The target is a conserved protein from Clostridium.

Target sequence: MVIENLMKTKLGDSKKSNYFYRLIKNNLDIICRWDIVQIQSYGIEIERQDIFNEKLVDICRDCVKNISPDRYKVHNLLRLLYTKEVSPIHLVDIIGDYVDDYAMDFDKQIKTMAY

Starting nanobody, numbered sequentially along the chain: QVQLVESGGGLVQAGGSLRLSCAASGRTGYINIIGWFRQAPGKEREIVGAITWSVGSTYYADSVRGRVTISRDYAQNTVYLQMNSLKPEDTAVYYCAALAYIYGGGIVVPSDYNYWGQGTQVTVSS

Modelled complex:
């Protein structure tokens, strides 16, 4: 479910590109005690629409569904990607730079859910 | 960018035991769940059990409850499937698979798992 959507237009040498930076709310399955339960998690989708001579000629999209259970943390990352005009093709690589922090966020939530 | 390699399969008599291993390498910090699946000839791939990579919580399918144990060696990034009281019905190719935090999905849903090993054959003779 898209819960935030930012748009930025970028002019290139031969075309115009519209970038969309979306905050996505998801459910994530986890093992808690002996059961499978769901928690809320937040992710990011980036879409680029390429326009040439007023016509849409390409769409590029990528999504990382489960970055952190902390909405505020993912919102701040979304704004950073927006500010730096990050392309969809780089999204997964950039998330990889933060993977240890994200693993810790989920581990903390799993441990608190033991009750 | 996660690689999984199973080992430990083979031929065993009914009532016997086997321990399968799943060695993980690459960007293992992405791993949320390691699942063990099996596929018998002519049947669909089914969950055997799963383990949370970080904290070691385990889930077992009803069909194997009480006969299998999943554990992890944190130092070697290896997950084990200990199978006891084996039956001819346990004959299958066994797979380990990883469900990544980044993509998510259903723990018991094979098509949701992002990374798969090549499988190891377990054959239980009468």
């Amino acid at each position: 479910m898209v819960i935030e959507n930012l748009m930025k237009t970028k002019l290139g040498d031969s075309k115009k590109s519209n970038y969309f930076y979306r905050l996505i709310k998801n459910n994530l399955d986890i093992i808690c005690r002996w059961d499978i339960v769901q928690i809320q998690s937040y992710g990011i989708e980036i879409e680029r629409q390429d326009i040439f001579n007023e016509k849409l000629v390409d769409i590029c999209r990528d999504c990382v569904k489960n970055i952190s259970p902390d909405r505020y943390k993912v919102h701040n990352l979304l704004r950073l990607l927006y500010t730096k005009e990050v392309s969809p093709i780089h999204l997964v690589d950039i998330i990889g730079d933060y993977v240890d922090d994200y693993a810790m966020d989920f581990d903390k939530q799993i441990k608190t859910m033991a009750y | 960018q996660v690689q999984l390699v199973e080992s430990g399969g083979g031929l065993v008599q009914a009532g016997g035991s086997l321990r399968l291993s799943c060695a993980a390498s690459g960007r293992t910090g992405y791993i949320n769940i390691i699942g063990w699946f099996r596929q018998a000839p002519g049947k669909e791939r089914e969950i055997v059990g799963a383990i949370t990579w970080s904290v070691g919580s385990t889930y077992y399918a009803d069909s194997v409850r009480g006969r299998v144990t999943i554990s992890r060696d944190y130092a070697q990034n290896t997950v084990y499937l200990q199978m006891n009281s084996l039956k001819p019905e346990d004959t299958a190719v066994y797979y380990c698979a990883a469900l990544a935090y980044i993509y998510g999905g259903g723990i018991v849903v094979p098509s949701d798992y992002n990374y798969w090993g090549q499988g190891t054959q377990v054959t239980v003779s009468s």

All structures and binding effects described here are computed, and none has been measured.

## Candidate 1: S57→T

How does S57→T affect the binder's affinity for the target?

Result: Predicted affinity decreases.

The binder's S57, in CDR2, rests against I31 on a target strand. Threonine keeps the hydroxyl and adds a methyl group, yet the complex can no longer be placed reliably. The branched side chain may be awkward so close to the strand. Serine stays.

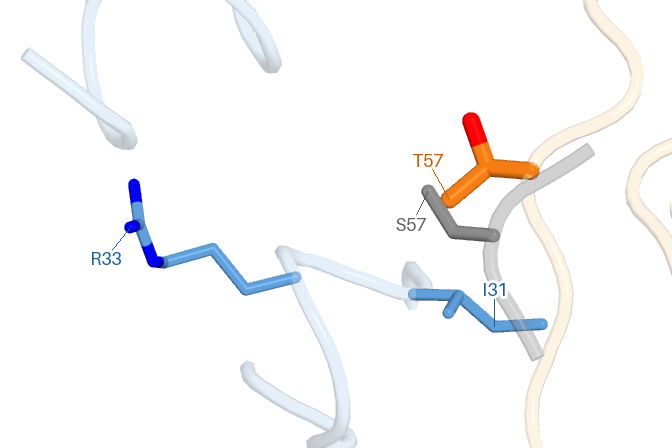
S57→T near the target's I31 and R33, with the old side chain in gray, the new one in orange and target residues in blue. In every panel, a dashed line is a polar contact in that particular model; some don't hold up in repeat predictions, and the text doesn't count them.

## Candidate 2: G104→D + G105→M

Does G104→D + G105→M improve complementarity with the target?

Result: No, predicted binding worsens sharply.

These CDR3 glycines only graze the target, G104 at L28 and N66, and G105 at D29. With both replaced, no dependable binding mode emerges. The loop may need glycine's flexibility or small size, though this pair cannot show which mutation does the harm. Both are dropped.

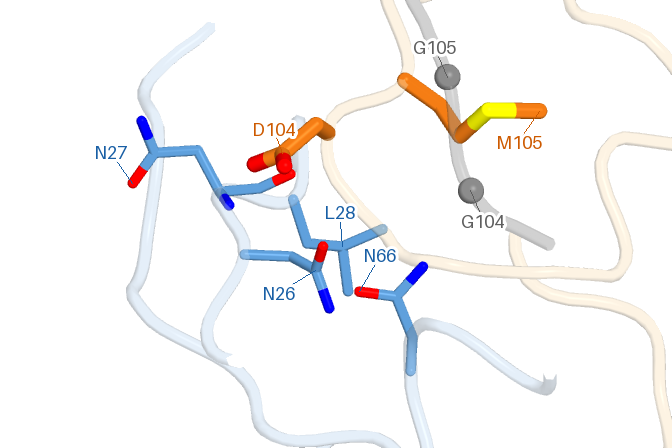
G104→D + G105→M laid onto the earlier pose, with the target's N26, N27, L28 and N66.

## Candidate 3: T52→Q

Should T52→Q go into the affinity-maturation round?

Result: Yes; it is predicted to boost binding.

T52 in CDR2 hardly reaches the target's I31 and I110. The longer glutamine hydrogen-bonds to the I31 backbone and packs against I110, plausibly because its amide can reach the strand's polar edge. Elsewhere, the binder's N32 gains a hydrogen bond to the target's D29 backbone, and its Y101 trades contact with target A103 for L28. This becomes the running best.

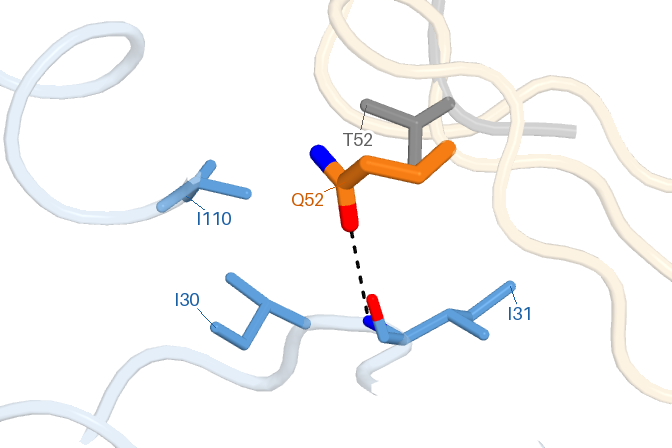
T52→Q with the target's I30, I31 and I110.

## Candidate 4: I107→W

Is I107→W positive, negative or null for affinity?

Result: Strongly negative, by prediction.

The binder's I107, in CDR3, lies against the target's D29, I30 and I36, and its backbone hydrogen-bonds to D29. Tryptophan leaves the docking uncertain, probably because its double ring is too large for this spot. The running best is unchanged.

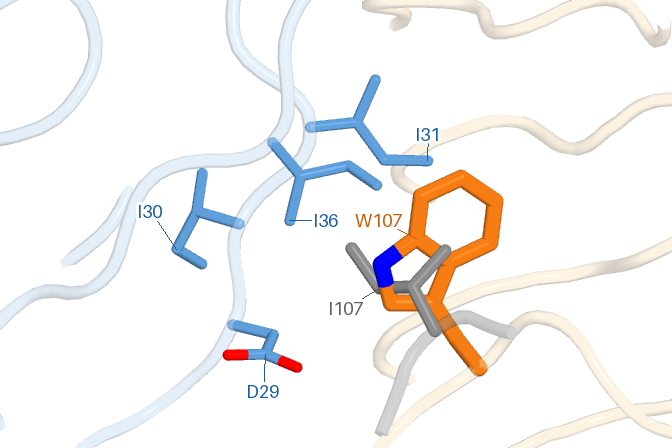
I107→W with the target's D29, I30, I31 and I36.

## Candidate 5: I107→F

What does I107→F do to affinity?

Result: Computed affinity falls.

Phenylalanine fits against the target's D29, I31 and I36, but gives up the I30 contact and the backbone hydrogen bond to D29. The binder's G105 picks up a backbone bond to D29, while its N32 and S54 lose their bonds to target D29 and D107. The ring seems to fit only by disturbing its neighbors, and it is not kept.

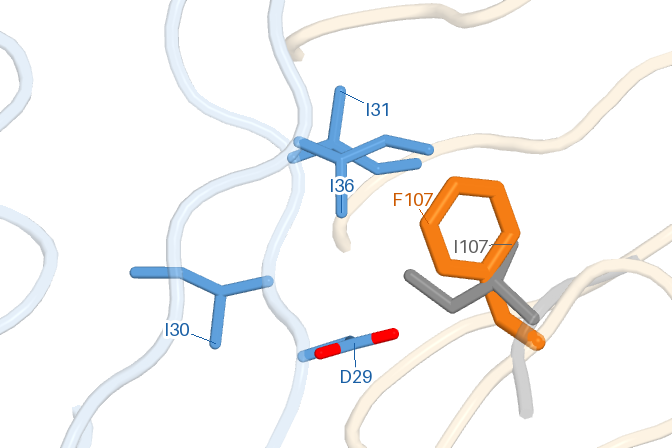
I107→F with the target's D29, I30, I31 and I36.

## Candidate 6: G104→H

Does G104→H make for a better fit at the interface?

Result: No, modelled binding worsens.

Where glycine skims the target's N66, histidine leans on K65, and the binder's Y103 gains a backbone hydrogen bond to N66. However, the backbone of binder I107 loses its bond to target D29. A side chain at 104 may shift the loop at that bond's expense, so glycine remains.

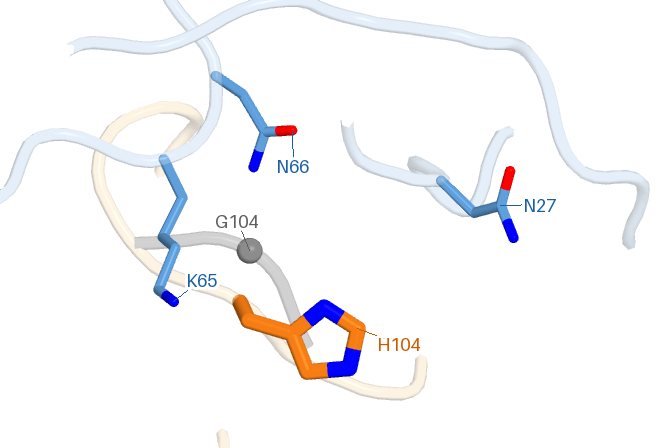
G104→H with the target's N27, K65 and N66.

## Candidate 7: Y101→F

Does Y101→F belong in the maturation round?

Result: Optional; predicted binding is about the same.

Like tyrosine, phenylalanine at this CDR3 position packs against the target's L28 and F106 and keeps a backbone hydrogen bond to N66. It also touches target A103. The hydroxyl appears dispensable among these nonpolar neighbors. With nothing gained, the running best keeps tyrosine.

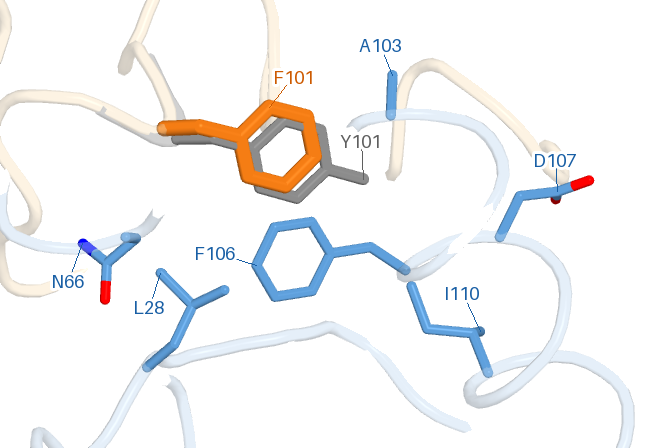
Y101→F with the target's L28, N66, A103, F106, D107 and I110.

## Candidate 8: Y59→Q

How does Y59→Q rate for affinity?

Result: Very negative, according to the prediction.

The ring of Y59, in CDR2, covers the target's I31 and I36. With glutamine, no convincing complex is found. A flexible, polar side chain is probably a poor substitute for a flat ring over these isoleucines. Tyrosine is retained.

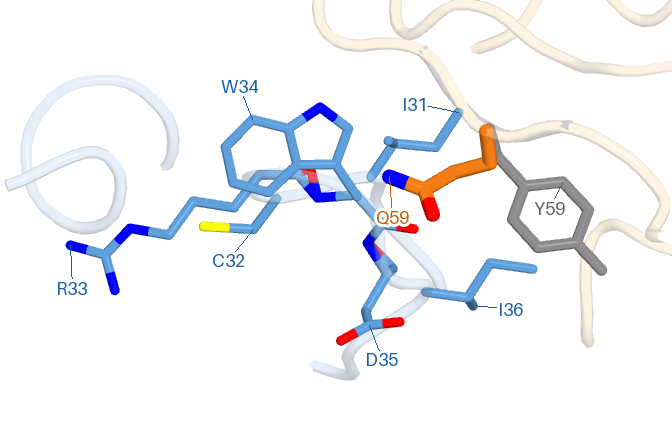
Y59→Q laid onto the earlier pose, with target residues I31 through I36.

## Candidate 9: A50→Y

What is the effect of A50→Y on affinity?

Result: Predicted affinity drops steeply.

A50 in CDR2 makes only glancing contact with the target's I31. That might suggest a gap to fill, but tyrosine yields no trustworthy pose. There is probably too little room for a ring, and alanine stays.

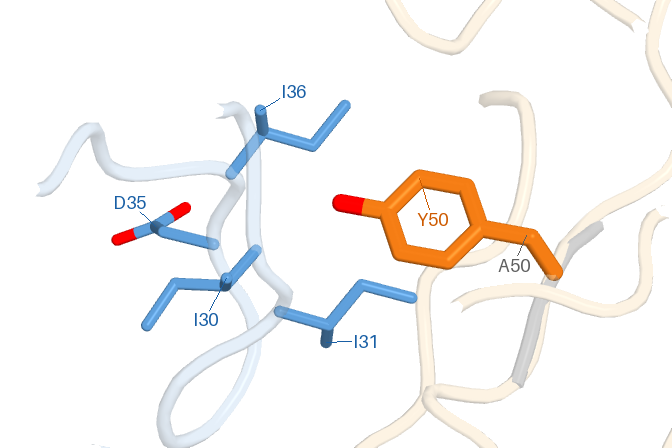
A50→Y laid onto the earlier pose, with the target's I30, I31, D35 and I36.

## Candidate 10: I107→A

Does I107→A improve the match to the target?

Result: Yes, computed binding improves.

Alanine keeps the backbone hydrogen bond to the target's D29 and still touches D29 and I36. It lets go of target I30, which the binder's I33 now contacts. Together with the tryptophan and phenylalanine results, this suggests a tight site where the backbone matters more than side-chain bulk. A107 joins the running best.

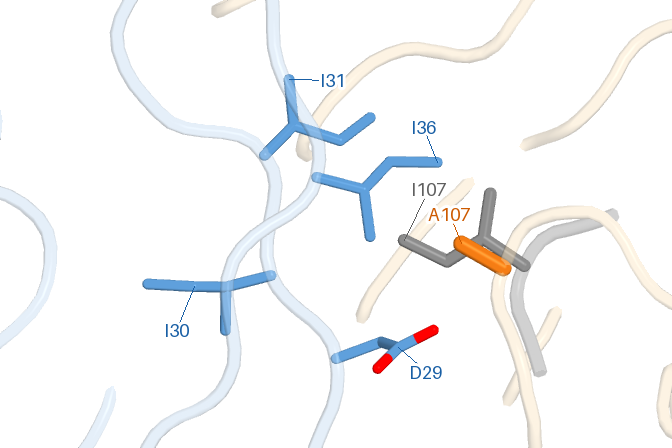
I107→A with the target's D29, I30, I31 and I36.

## Candidate 11: S57→P

Should S57→P be taken into maturation?

Result: No; it is predicted to undermine binding severely.

Replacing the serine beside the target's I31 with proline leaves the binding mode unresolved. Proline stiffens the backbone and removes its NH group. As with threonine, CDR2 may struggle to lie along the target strand. The mutation is discarded.

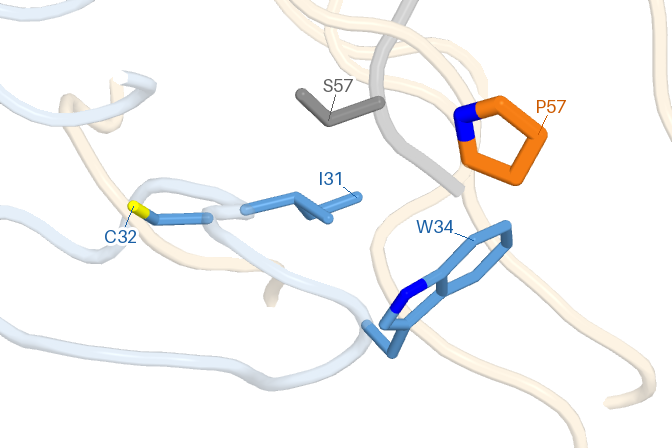
S57→P laid onto the earlier pose, with the target's I31, C32 and W34.

## Candidate 12: Y101→D

Is Y101→D a plus, a minus or neutral for affinity?

Result: A large predicted minus.

Aspartate removes the ring that sits against the target's L28 and F106, and no reliable pose remains. Since phenylalanine is tolerated, the likely problem is exchanging nonpolar packing for a charge, close to the target's acidic D107. Y101 stays.

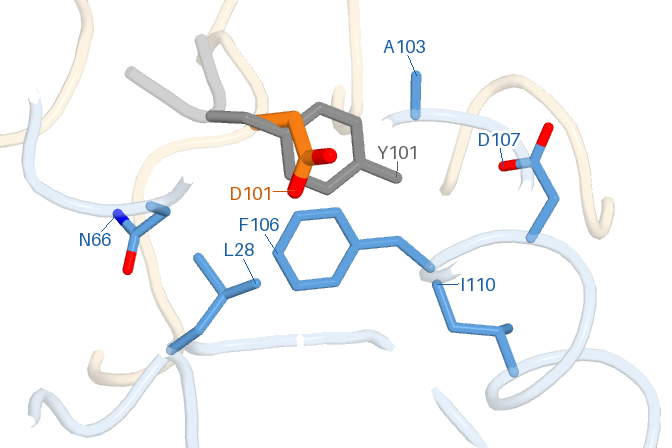
Y101→D laid onto the earlier pose, with the target's L28, N66, A103, F106, D107 and I110.

## Candidate 13: G105→E

How does affinity respond to G105→E?

Result: It is predicted to fall sharply.

The binder's G105 just brushes the target's D29, and the glutamate variant cannot be docked with confidence. Charge repulsion could contribute, but candidate 2 also fares badly with a neutral methionine here, so crowding or lost flexibility is plausible too. Glycine is kept.

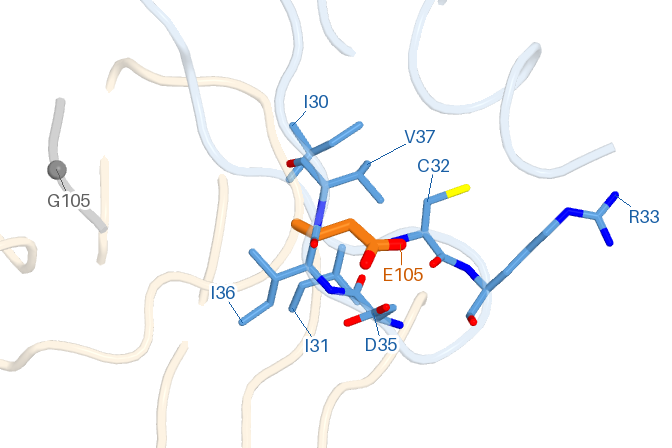
G105→E laid onto the earlier pose, with the target's I30, I31, C32, R33, D35, I36 and V37.

## Candidate 14: I51→R

Does I51→R improve complementarity?

Result: Yes, binding is predicted to improve.

Both residues at this CDR2 position scarcely touch the target's I31, so direct contacts do not explain the gain. Nearby, the binder's S57 gains a hydrogen bond to the I31 backbone, and V55 takes over from S54 in packing against target D107. The binder's Y30 also settles against target G96. The effect may be an indirect repositioning of the loops. R51 is carried forward.

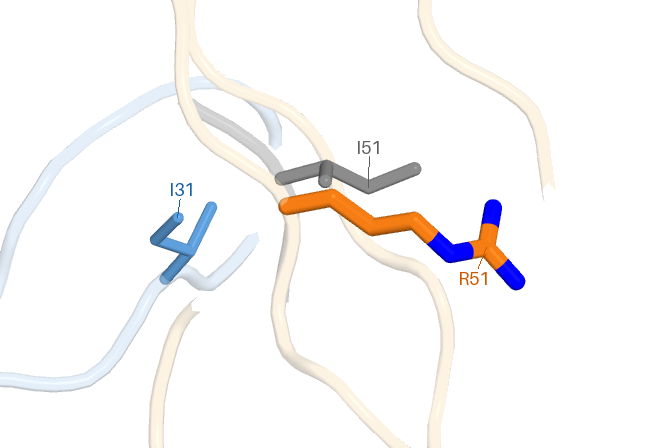
I51→R with the target's I31.

## Candidate 15: Y30→W + G106→S

Should Y30→W + G106→S go into the maturation round?

Result: Yes; together they are predicted to strengthen binding.

In CDR1, tryptophan keeps tyrosine's packing against G96 and V99 on a target helix and adds a hydrogen bond to the G96 backbone. Glycine's lack of a side chain plausibly leaves room for the broad ring. In CDR3, S106 only grazes target D29, as G106 does.

The binder's R27 also gains a salt bridge to target D100, its Y101 a backbone-to-backbone bond with N66, and its I102 contact with V99, while its A107 stops packing against D29. Neither mutation is tested alone, so the credit goes to the pair, and both enter the running best.

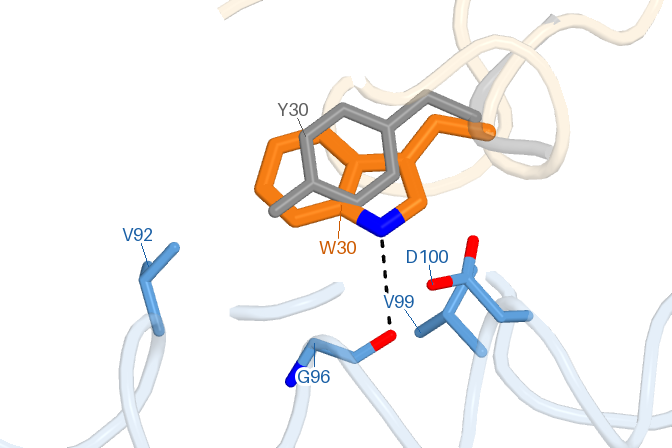
Y30→W with the target's V92, G96, V99 and D100.

## Candidate 16: I102→Y

Is I102→Y positive, negative or null?

Result: Negative for predicted affinity.

I102 in CDR3 packs against the target's V64 and V99 and pairs its backbone with K65. Tyrosine keeps V64 and K65 but swaps V99 for V92. The binder also loses the W30 bond to target G96 and the Y101 backbone pairing with N66, suggesting that the larger ring displaces its neighbors. Isoleucine stays.

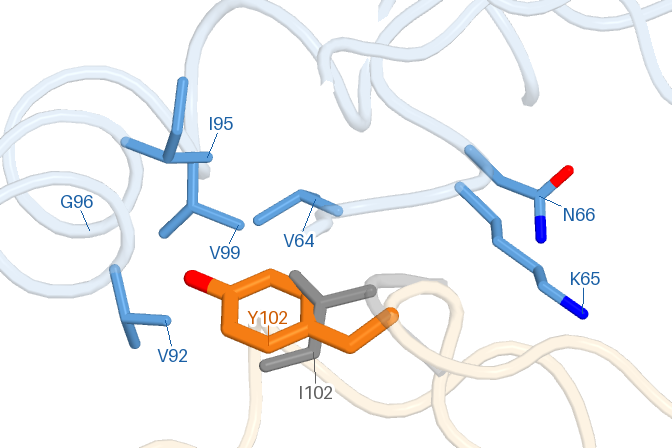
I102→Y with the target's V64, K65, N66, V92, I95, G96 and V99.

## Candidate 17: S57→G

What effect does S57→G have on affinity?

Result: No discernible effect is predicted.

Glycine gives up serine's packing and hydrogen bond at the target's I31, and only skims I31 and R33. The binder's T58 gains a backbone bond with R33, which may compensate. Position 57 seems to accept small residues more readily than branched or rigid ones. The running best keeps serine.

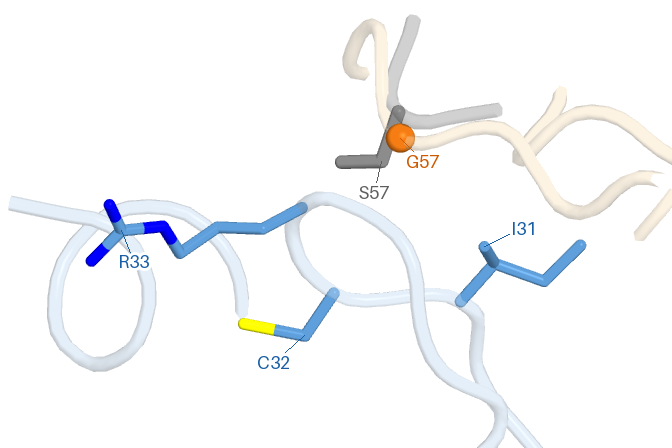
S57→G with the target's I31, C32 and R33.

## Candidate 18: Y103→R

Does Y103→R improve the fit to the target?

Result: No, predicted binding is essentially unchanged.

Y103 in CDR3 has little contact beyond a light touch on the target's K65. Arginine forms a salt bridge with target D62 and a hydrogen bond to the C63 backbone. The cost of fixing a long side chain and shedding its water may offset these bonds. It is not adopted.

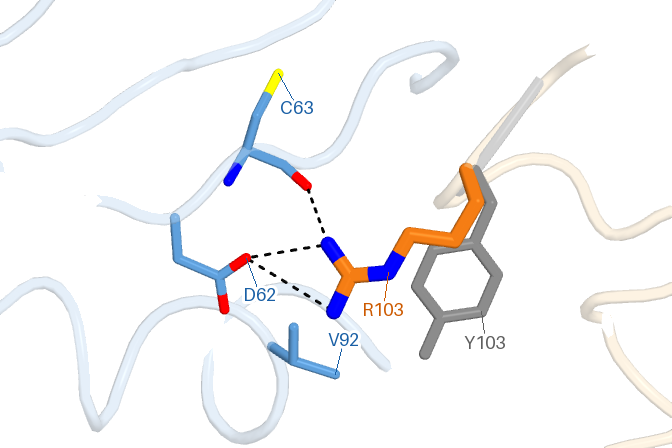
Y103→R with the target's D62, C63 and V92.

## What the target wants

The best design is candidate 15, which carries Y30→W + I51→R + T52→Q + G106→S + I107→A. It has a confidently modelled interface and is predicted to bind far better than the starting nanobody.

Final sequence: QVQLVESGGGLVQAGGSLRLSCAASGRTGWINIIGWFRQAPGKEREIVGARQWSVGSTYYADSVRGRVTISRDYAQNTVYLQMNSLKPEDTAVYYCAALAYIYGGSAVVPSDYNYWGQGTQVTVSS

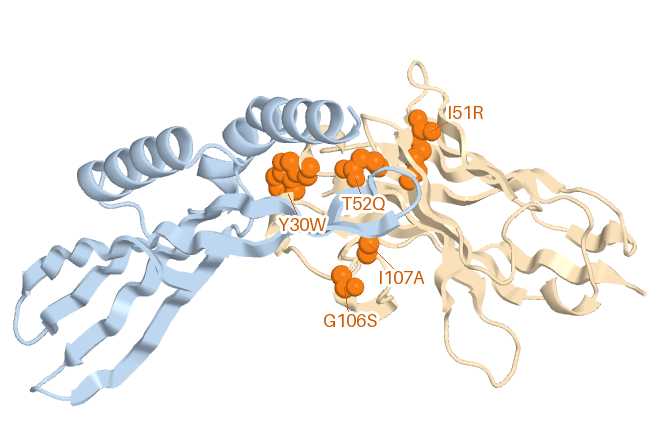
The final complex, with the target in pale blue, the binder in pale orange and the mutated side chains as orange spheres.

Along the target's D29 to I31 strand, the predictions favor hydrogen bonds from the binder's N32, Q52, S57 and the A107 backbone, with I33 and the Y59 ring covering the target's isoleucines. They favor small residues at binder positions 50, 57 and 107, and glycine at 104 and 105. Arginine at 51 appears to help indirectly.

On the target's helical surface, the favored binder sets W30 (tested only with S106) against G96 and V99, R27 against D97 and D100, and S54 and V55 against D107. Binder position 101 suits an aromatic ring against target L28 and F106, and 102 prefers isoleucine to tyrosine between V64 and V99. Their backbones pair with the target's N66 and K65.

The predictions disfavor rings at binder positions 50, 102, 104 and 107, threonine or proline at 57, glutamine at 59, and acidic residues at 101 and 105. New contacts offer little when they cost the hydrogen bonds that already hold the loops against the target.